Antibody variants against S100 calcium binding protein P

The target is S100 calcium binding protein P from Cynoglossus semilaevis.

Target sequence: MSLSTAMASLMATFDRYAAVEGKKDTLTKLELKNLVENEMPCLIQKAKNSDGLEKLMKDLDRNKDSEVTIEEFLTFVCSLTCVCYKYK

Starting antibody Fv, numbered sequentially along each chain: VH: EVQLLESGPGLVKPSQTLSLTCTVSGGSINSIRYEWSWIRQHPGKGLEWIGYIFGGEYTNYNPSLKSRVAMSVDTSKNQFSLTLSSVTAADTAVYYCARVSVRAGRVDIWGQGTLVTVSS VL: DIQMTQSPSSLSASVGDRVTIACRASQSVSKFLNWYQQKPGKAPKLLIYAASKLQSGVPSRFSGSGSGTDFTLTISSVRPEDFATYFCQQALYPPYTFGQGTKVDIK

The predicted pose of the binder on its target:
């Protein structure tokens, strides 16, 4: 998979979830939680005991209706990827 | 107006490979807004998602068919294709190509469908 | 795989009747639920996406509701052109499975 395709897939993934419940061009934190659980179950399992992942996921549960922009989504994905990379 | 049209043989013998091509007109197959899918409908029955290709290279296949299926894109012809190997009578269906909007994963354009019969 | 079960398998309705079709998923699909209409000899046509959002060009007598595992398609006042088979589809977890269909006959 090329980097160009990987980046396009990130954008398409965001757009897929954003169309369901969030405002135009956003998704809710509940949708983000659903996305993470659906798309990254293996990574979550590997990082299950990480304080970083636990904190990220707790924020999603507390703020379910909050809107997430593409910028915030990419920041979240970056943080999650860094946590998971440690447990590789 | 974007239209999708399936082409390929309507009769395939068991154990052979089914090959279908979808021609996209009125719009480009190069898009980050759409996945290009194949969906089939068995006689008198429901619809089955076969898989999609995205970005001309990323594929996702129904696990039940994954070992037998391949999809590809030919951007110069504005086409995407399906092959299904080792066919049996169970693969007899109407095959649809489809454009799927990445937003909510909805099929917003269907081809007309082509019947493929697997028979001796 | 997520099983999508529609009920009823078929129904008959008079013009002007309110028709409801149920779709149940074997596990939660959130609001990732699409509805399609298919007339005999034709490809399906998208009606509803994201459980309740009306596709452009679809008459407002069609509506969808639900979240999680239980979803409903409603035709508020059935018209003769609504004779068709209706399918739900979950769009959250591959493989993106469809319900078996509900045939609506107009009398």
């Amino acid at each position: 998979m090329s980097l160009s395709t990987a980046m396009a897939s990130l954008m398409a993934t965001f757009d897929r979830y954003a169309a369901v419940e969030g405002k135009k061009d956003t998704l809710t934190k509940l949708e983000l939680k659903n996305l993470v659980e659906n798309e990254m179950p293996c990574l979550i399992q590997k990082a299950k005991n990480s304080d970083g992942l636990e904190k990220l996921m707790k924020d999603l549960d507390r703020n379910k209706d909050s809107e997430v922009t593409i910028e915030e989504f990419l920041t979240f994905v970056c943080s999650l990827t860094c946590v998971c990379y440690k447990y590789k | 107006e974007v239209q999708l049209l399936e082409s390929g043989p309507g009769l395939v013998k068991p154990s052979q490979t089914l090959s279908l091509t979808c021609t996209v007109s009125g719009g480009s197959i190069n898009s980050i807004r759409y996945e290009w899918s194949w969906i089939r409908q068995h006689p008198g029955k429901g619809l089955e998602w076969i898989g999609y290709i995205f970005g001309g290279e990323y594929t996702n296949y129904n696990p039940s068919l994954k070992s037998r299926v391949a999809m590809s894109v030919d951007t110069s012809k504005n086409q995407f294709s399906l092959t299904l190997s080792s066919v049996t009578a169970a693969d007899t269906a109407v095959y649809y190509c489809a454009r799927v909007s990445v937003r909510a994963g909805r099929v917003d354009i269907w081809g007309q469908g082509t019947l493929v019969t697997v028979s001796s | 795989d997520i099983q999508m079960t529609q009920s009823p398998s078929s129904l008959s309705a008079s013009v002007g009747d309110r028709v409801t079709i149920a779709c149940r998923a074997s596990q939660s699909v959130s609001k990732f639920l699409n509805w399609y209409q298919q007339k005999p000899g034709k490809a399906p046509k998208l009606l509803i996406y994201a459980a309740s959002k009306l596709q452009s060009g679809v008459p407002s007598r069609f509506s969808g509701s639900g979240s999680g595992t239980d979803f409903t398609l409603t035709i508020s006042s059935v018209r003769p052109e609504d004779f068709a088979t209706y399918f739900c589809q979950q769009a959250l977890y591959p493989p993106y499975t469809f319900g078996q269909g509900t045939k609506v006959d107009i009398k």

All structures and outcomes here are computed predictions, and real binding may differ.

1. The first candidate carries light K53N, replacing a CDR-L2 lysine that hydrogen-bonds to the backbone of target A19. The swap is predicted to be damaging, so the starting design remains the baseline. No reliable placement on the target emerges. Asparagine may be too short to reach the backbone that lysine contacts.

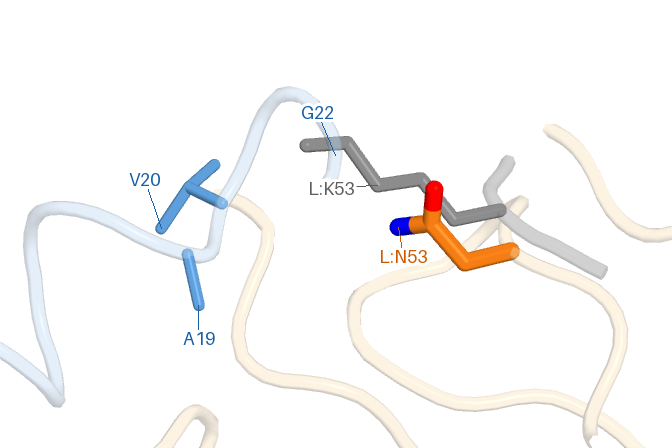
Light K53N beside target A19, V20 and G22, with the old side chain gray, the new one orange and target residues blue. These views use one predicted model apiece and draw its polar contacts as dashes; the text follows the consensus of the predictions, so the two can differ.

2. Heavy V102L enlarges a CDR-H3 valine that rests against target A12. The prediction is that this is damaging, and valine stays. The modelled complex is too uncertain to assign contacts, but the space against the target helix may suit a compact, beta-branched side chain better than leucine.

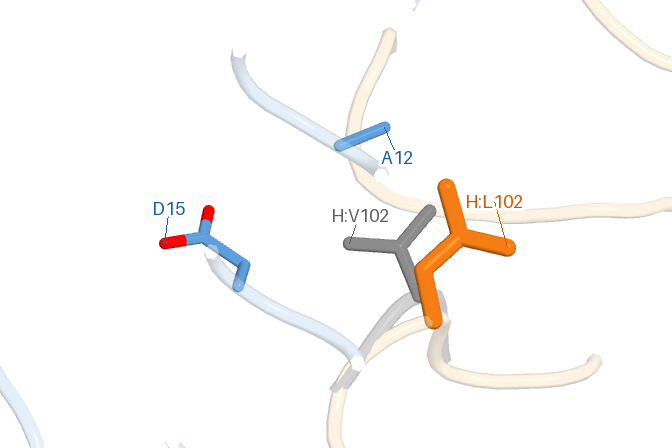
Heavy V102L with target A12 and D15.

3. In CDR-L3, light Y96W replaces a tyrosine that lies against target R16 and hydrogen-bonds to it. This is predicted to be damaging and is not kept. The candidate has no dependable binding pose. Tryptophan preserves aromatic character, but its larger ring and lack of a hydroxyl may fit this site poorly.

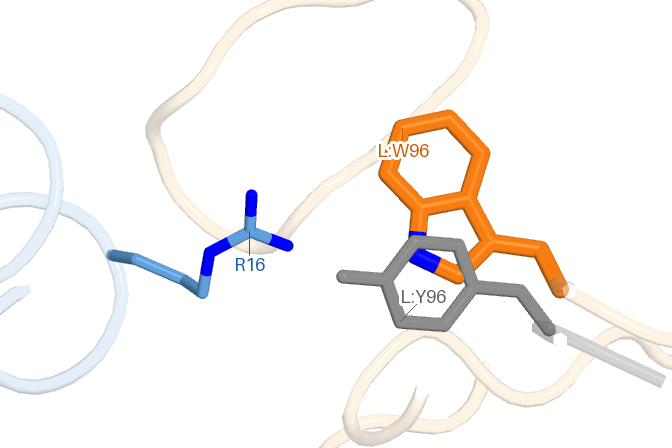
Light Y96W next to target R16.

4. Light K53A trims the lysine that bonds to the backbone of target A19. Alanine is predicted to be damaging, leaving the baseline unchanged. The antibody's position is again unresolved. Together with the asparagine result, this suggests that lysine's reach or positive charge matters near the loop carrying target E21.

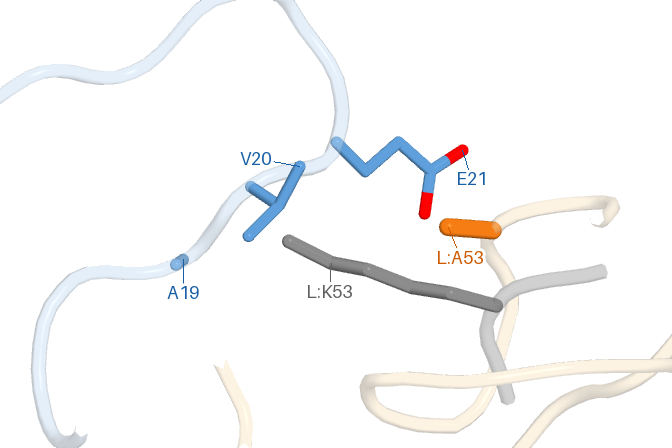
Light K53A with target A19, V20 and E21.

5. Heavy E57Q neutralizes a CDR-H2 glutamate that hydrogen-bonds to target S2 and T5 and to the S2 backbone, while also packing against T5. Despite the similar shape, the swap is predicted to be damaging, and glutamate is retained. No clear pose results. A carboxylate probably suits the backbone amide and hydroxyl donors at the start of the target helix better than a neutral amide does.

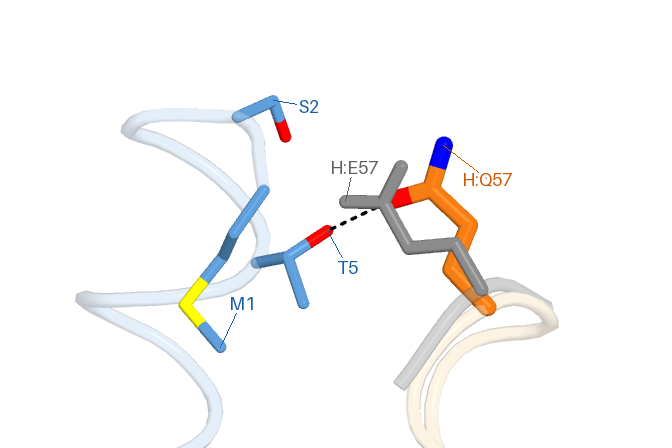
Heavy E57Q near target M1, S2 and T5.

6. Heavy Y58K puts lysine in place of a CDR-H2 tyrosine that leans on target M1. It is predicted to be strongly advantageous and becomes the baseline. The lysine only grazes target M1, T5 and S9, and light Y96 loses its hydrogen bond and packing with target R16. These contacts do not explain so large a gain. Removing a bulky ring or adding a positive charge could contribute.

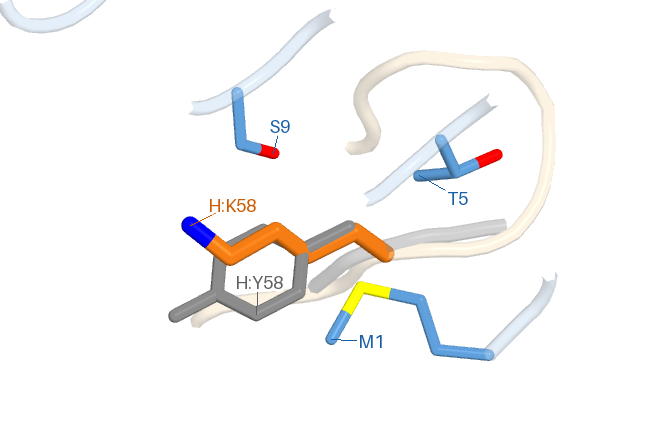
Heavy Y58K with target M1, T5 and S9.

7. Light Y96I replaces a tyrosine that, in the new baseline, only brushes target R16. The swap is predicted to be damaging and is dropped. Isoleucine makes no consistent contact with the target. Losing so faint a contact hardly accounts for the result, so tyrosine may also support the neighboring loops in a way that neither isoleucine nor tryptophan reproduces.

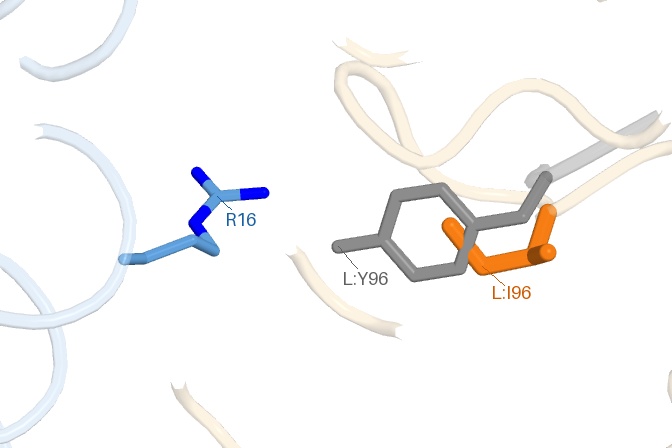
Light Y96I and target R16.

8. Heavy G105S adds a small side chain to CDR-H3, where glycine makes marginal contact with target R16. Serine is predicted to be advantageous and joins heavy K58 in the baseline. It packs against target R16, while heavy R103 stops packing against target D15 but keeps that salt bridge. The serine plausibly fills a small gap or makes the loop less flexible.

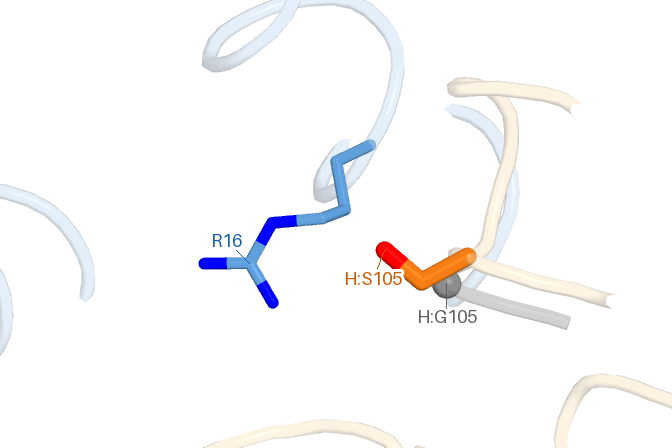
Heavy G105S beside target R16.

9. This candidate combines heavy F54W/G55Q with light F32M. In the baseline, heavy F54 covers target A8 and S9, heavy G55 skims target T5, and light F32 sits against target R16, Y17 and V20. The combination is predicted to be strongly damaging and is discarded. It gives no trustworthy pose. Changing both phenylalanines may spoil the fit along the helix, although no single swap can be blamed.

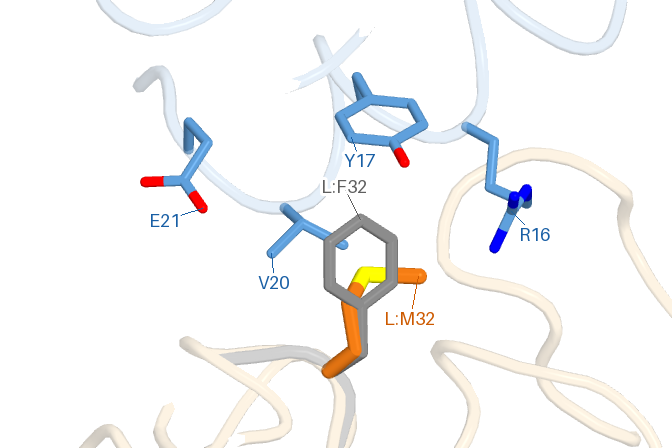
Light F32M, overlaid on the baseline pose, with target R16, Y17, V20 and E21.

10. Heavy R103L/S105Q is paired with light Y96K. Heavy R103 forms salt bridges with target D15 and D25 and contacts target A19, while heavy S105 packs against target R16 and light Y96 lightly touches it. Together the swaps are predicted to be severely damaging, and the baseline stands. The new contacts cannot be established. Losing the salt bridges is a plausible cause, but its effect cannot be separated from the other changes.

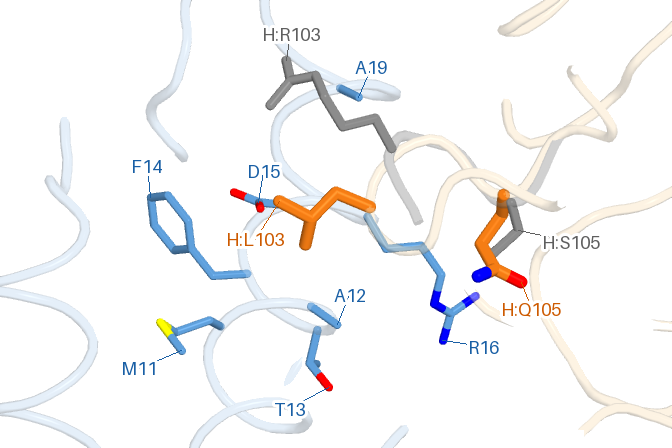
Heavy R103L/S105Q, overlaid on the baseline pose, with target residues including A12, D15, R16 and A19.

11. Heavy E57G removes the side chain that lies against target M1 and T5 and hydrogen-bonds to target S2 and T5. A strongly damaging effect is predicted, so glutamate stays. The antibody has no well-defined position on the target. Glycine cannot supply those side-chain bonds and may loosen the loop. With glutamine also disfavored, the carboxylate itself appears important.

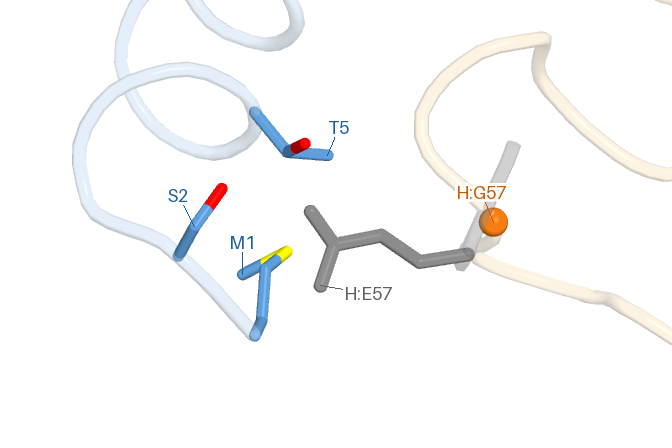
Heavy E57G, overlaid on the baseline pose, near target M1, S2 and T5.

12. Light S30T adds a methyl group to a CDR-L1 serine that hydrogen-bonds to target E21. It is predicted to be tolerated, with no clear gain, and is not carried forward. Threonine has no stable target contact, but heavy A104 gains a backbone-to-backbone hydrogen bond with target R16, and light K53 bonds to the backbone of target E21. These may offset the lost bond, or that bond may contribute little.

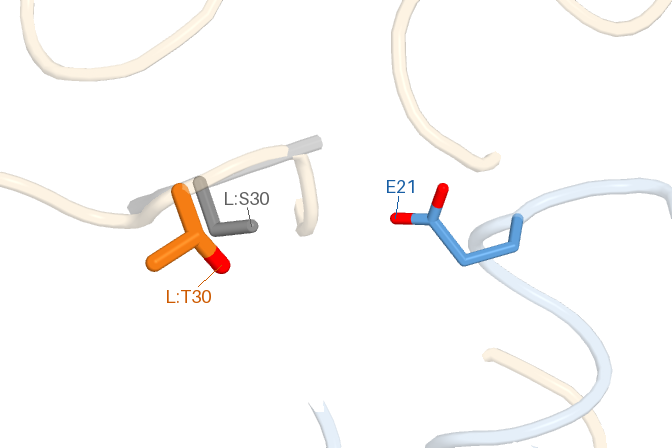
Light S30T with target E21.

13. Heavy F54W/R103L comes with light F32Y. The original phenylalanines cover target A8 and S9 (heavy) and target R16, Y17 and V20 (light), and the arginine pairs with target D15 and D25. This set is predicted to be highly damaging and is not adopted. No convincing complex is obtained. Larger rings, lost charge pairing or both could be responsible, since none of these swaps is tested alone.

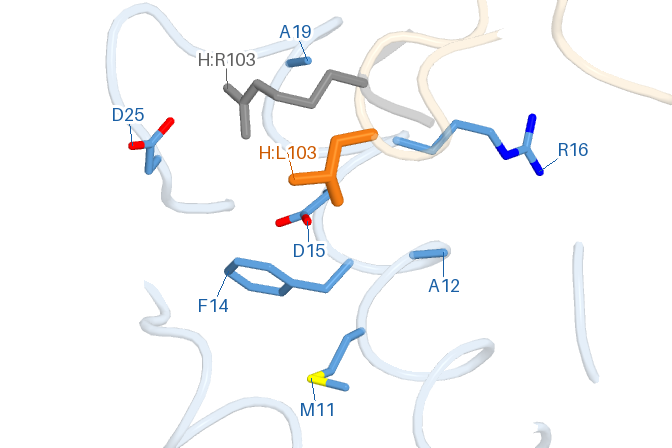
Heavy R103L, overlaid on the baseline pose, with target residues including D15, R16, A19 and D25.

14. Heavy K58V/V102Y/R103K changes the lysine now resting on target M1, the valine on target A12 and the arginine bridging target D15 and D25. The candidate is predicted to be strongly damaging, and the baseline holds. Its binding geometry is uncertain. Tyrosine may crowd the helix, as suspected for leucine, and lysine keeps arginine's charge without its broad hydrogen-bonding group. The individual contributions remain unknown.

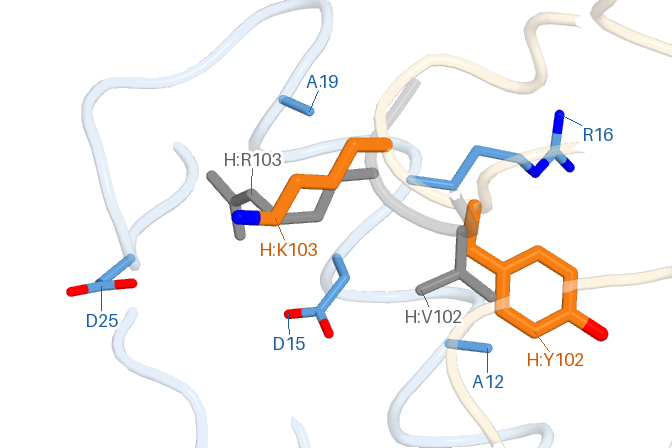
Heavy V102Y/R103K with target A12, D15, R16, A19 and D25.

15. Heavy V102T exchanges the valine on target A12 for a polar residue of similar shape. Threonine is predicted to be tolerated, leaving valine in the baseline. It preserves the packing and adds a backbone-to-backbone hydrogen bond with target R16. Light K31 gains contact with target E21, while heavy R103 loses its salt bridge to target D15. Set against the leucine result, this suggests that shape matters more here than hydrophobicity.

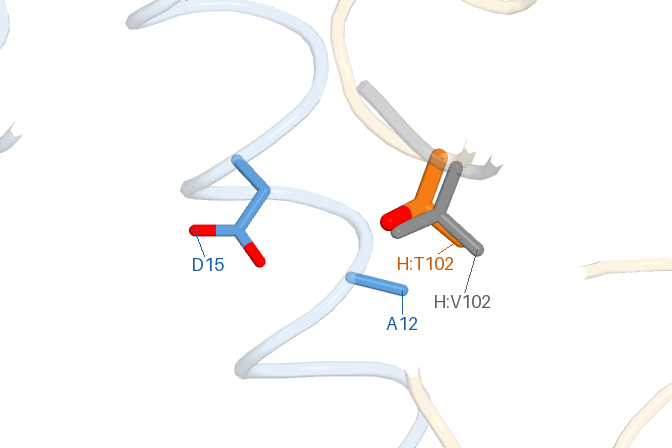
Heavy V102T beside target A12 and D15.

16. In CDR-H1, heavy I32T shortens an isoleucine that touches target A8 and M11. The swap is predicted to be tolerated, making little difference, and isoleucine is kept. Threonine still packs against target A8 but no longer against M11, which implies that the methionine contact adds little.

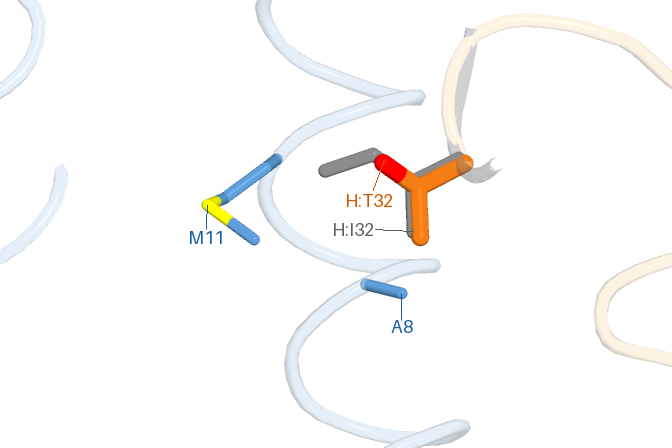
Heavy I32T with target A8 and M11.

17. Heavy G55A is combined with light S30L/Y93K. Beforehand, heavy G55 grazes target T5, light S30 hydrogen-bonds to target E21, and light Y93 both bonds to and lies against target N38. The combination is predicted to be advantageous and becomes the baseline. Heavy A55 now packs against target T5, light L30 against target N34, and light K93 against target N38, which light L92 also contacts anew. Added packing may outweigh the lost hydrogen bonds, though no one swap can take the credit.

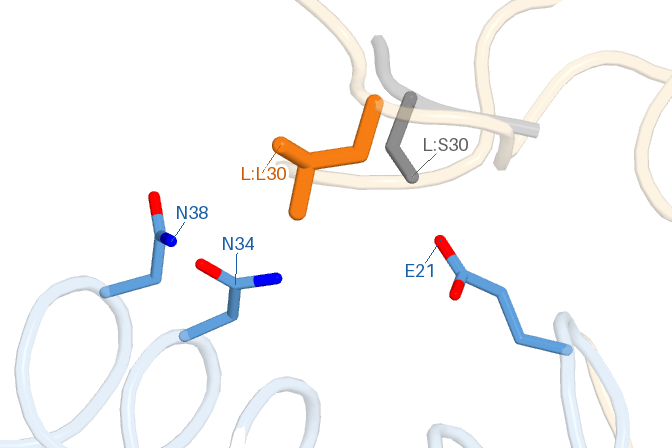
Light S30L with target E21, N34 and N38.

The best design overall is candidate 17, which carries heavy G55A/Y58K/G105S and light S30L/Y93K. It is predicted to be far better than the starting antibody, with moderate confidence in the modelled interface.

Final sequence: VH: EVQLLESGPGLVKPSQTLSLTCTVSGGSINSIRYEWSWIRQHPGKGLEWIGYIFAGEKTNYNPSLKSRVAMSVDTSKNQFSLTLSSVTAADTAVYYCARVSVRASRVDIWGQGTLVTVSS VL: DIQMTQSPSSLSASVGDRVTIACRASQSVLKFLNWYQQKPGKAPKLLIYAASKLQSGVPSRFSGSGSGTDFTLTISSVRPEDFATYFCQQALKPPYTFGQGTKVDIK

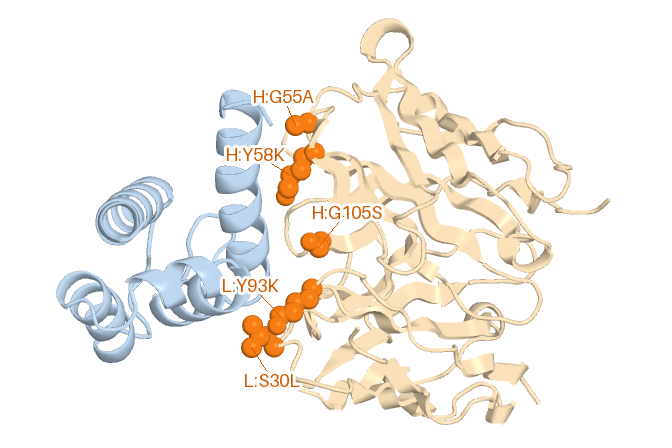
The whole final complex, with the target pale blue, the antibody pale orange and side chains that differ from the start as orange spheres.

The predictions favor a binder that follows the target helix from T5 to V20, with charged anchors at either end. At the amino terminus, heavy E57 supplies a carboxylate for target S2 and T5. At the other end, light K53 reaches the backbone of target A19, and heavy R103 pairs with target D15 and, in the final design, bonds to the backbone of target K24. Along the helix, heavy F54 covers target A8 and S9, and light F32 covers target R16, Y17 and V20. The case for keeping heavy R103 and these phenylalanines rests on their contacts and on combined swaps only.

Target R16 is held by backbone hydrogen bonds from light A91 and L92, with serine preferred over glycine at heavy 105 and tyrosine preferred at light 96. Opposite target A12, heavy 102 suits a compact valine or threonine. The edges allow more change: heavy 32 and light 30 accept threonine, lysine is strongly favored over tyrosine at heavy 58, and heavy A55 with light L30 and K93 is favored as a set. The predictions argue against neutralizing heavy E57, shortening light K53, enlarging heavy V102, or treating light Y96 as dispensable because its target contact is faint.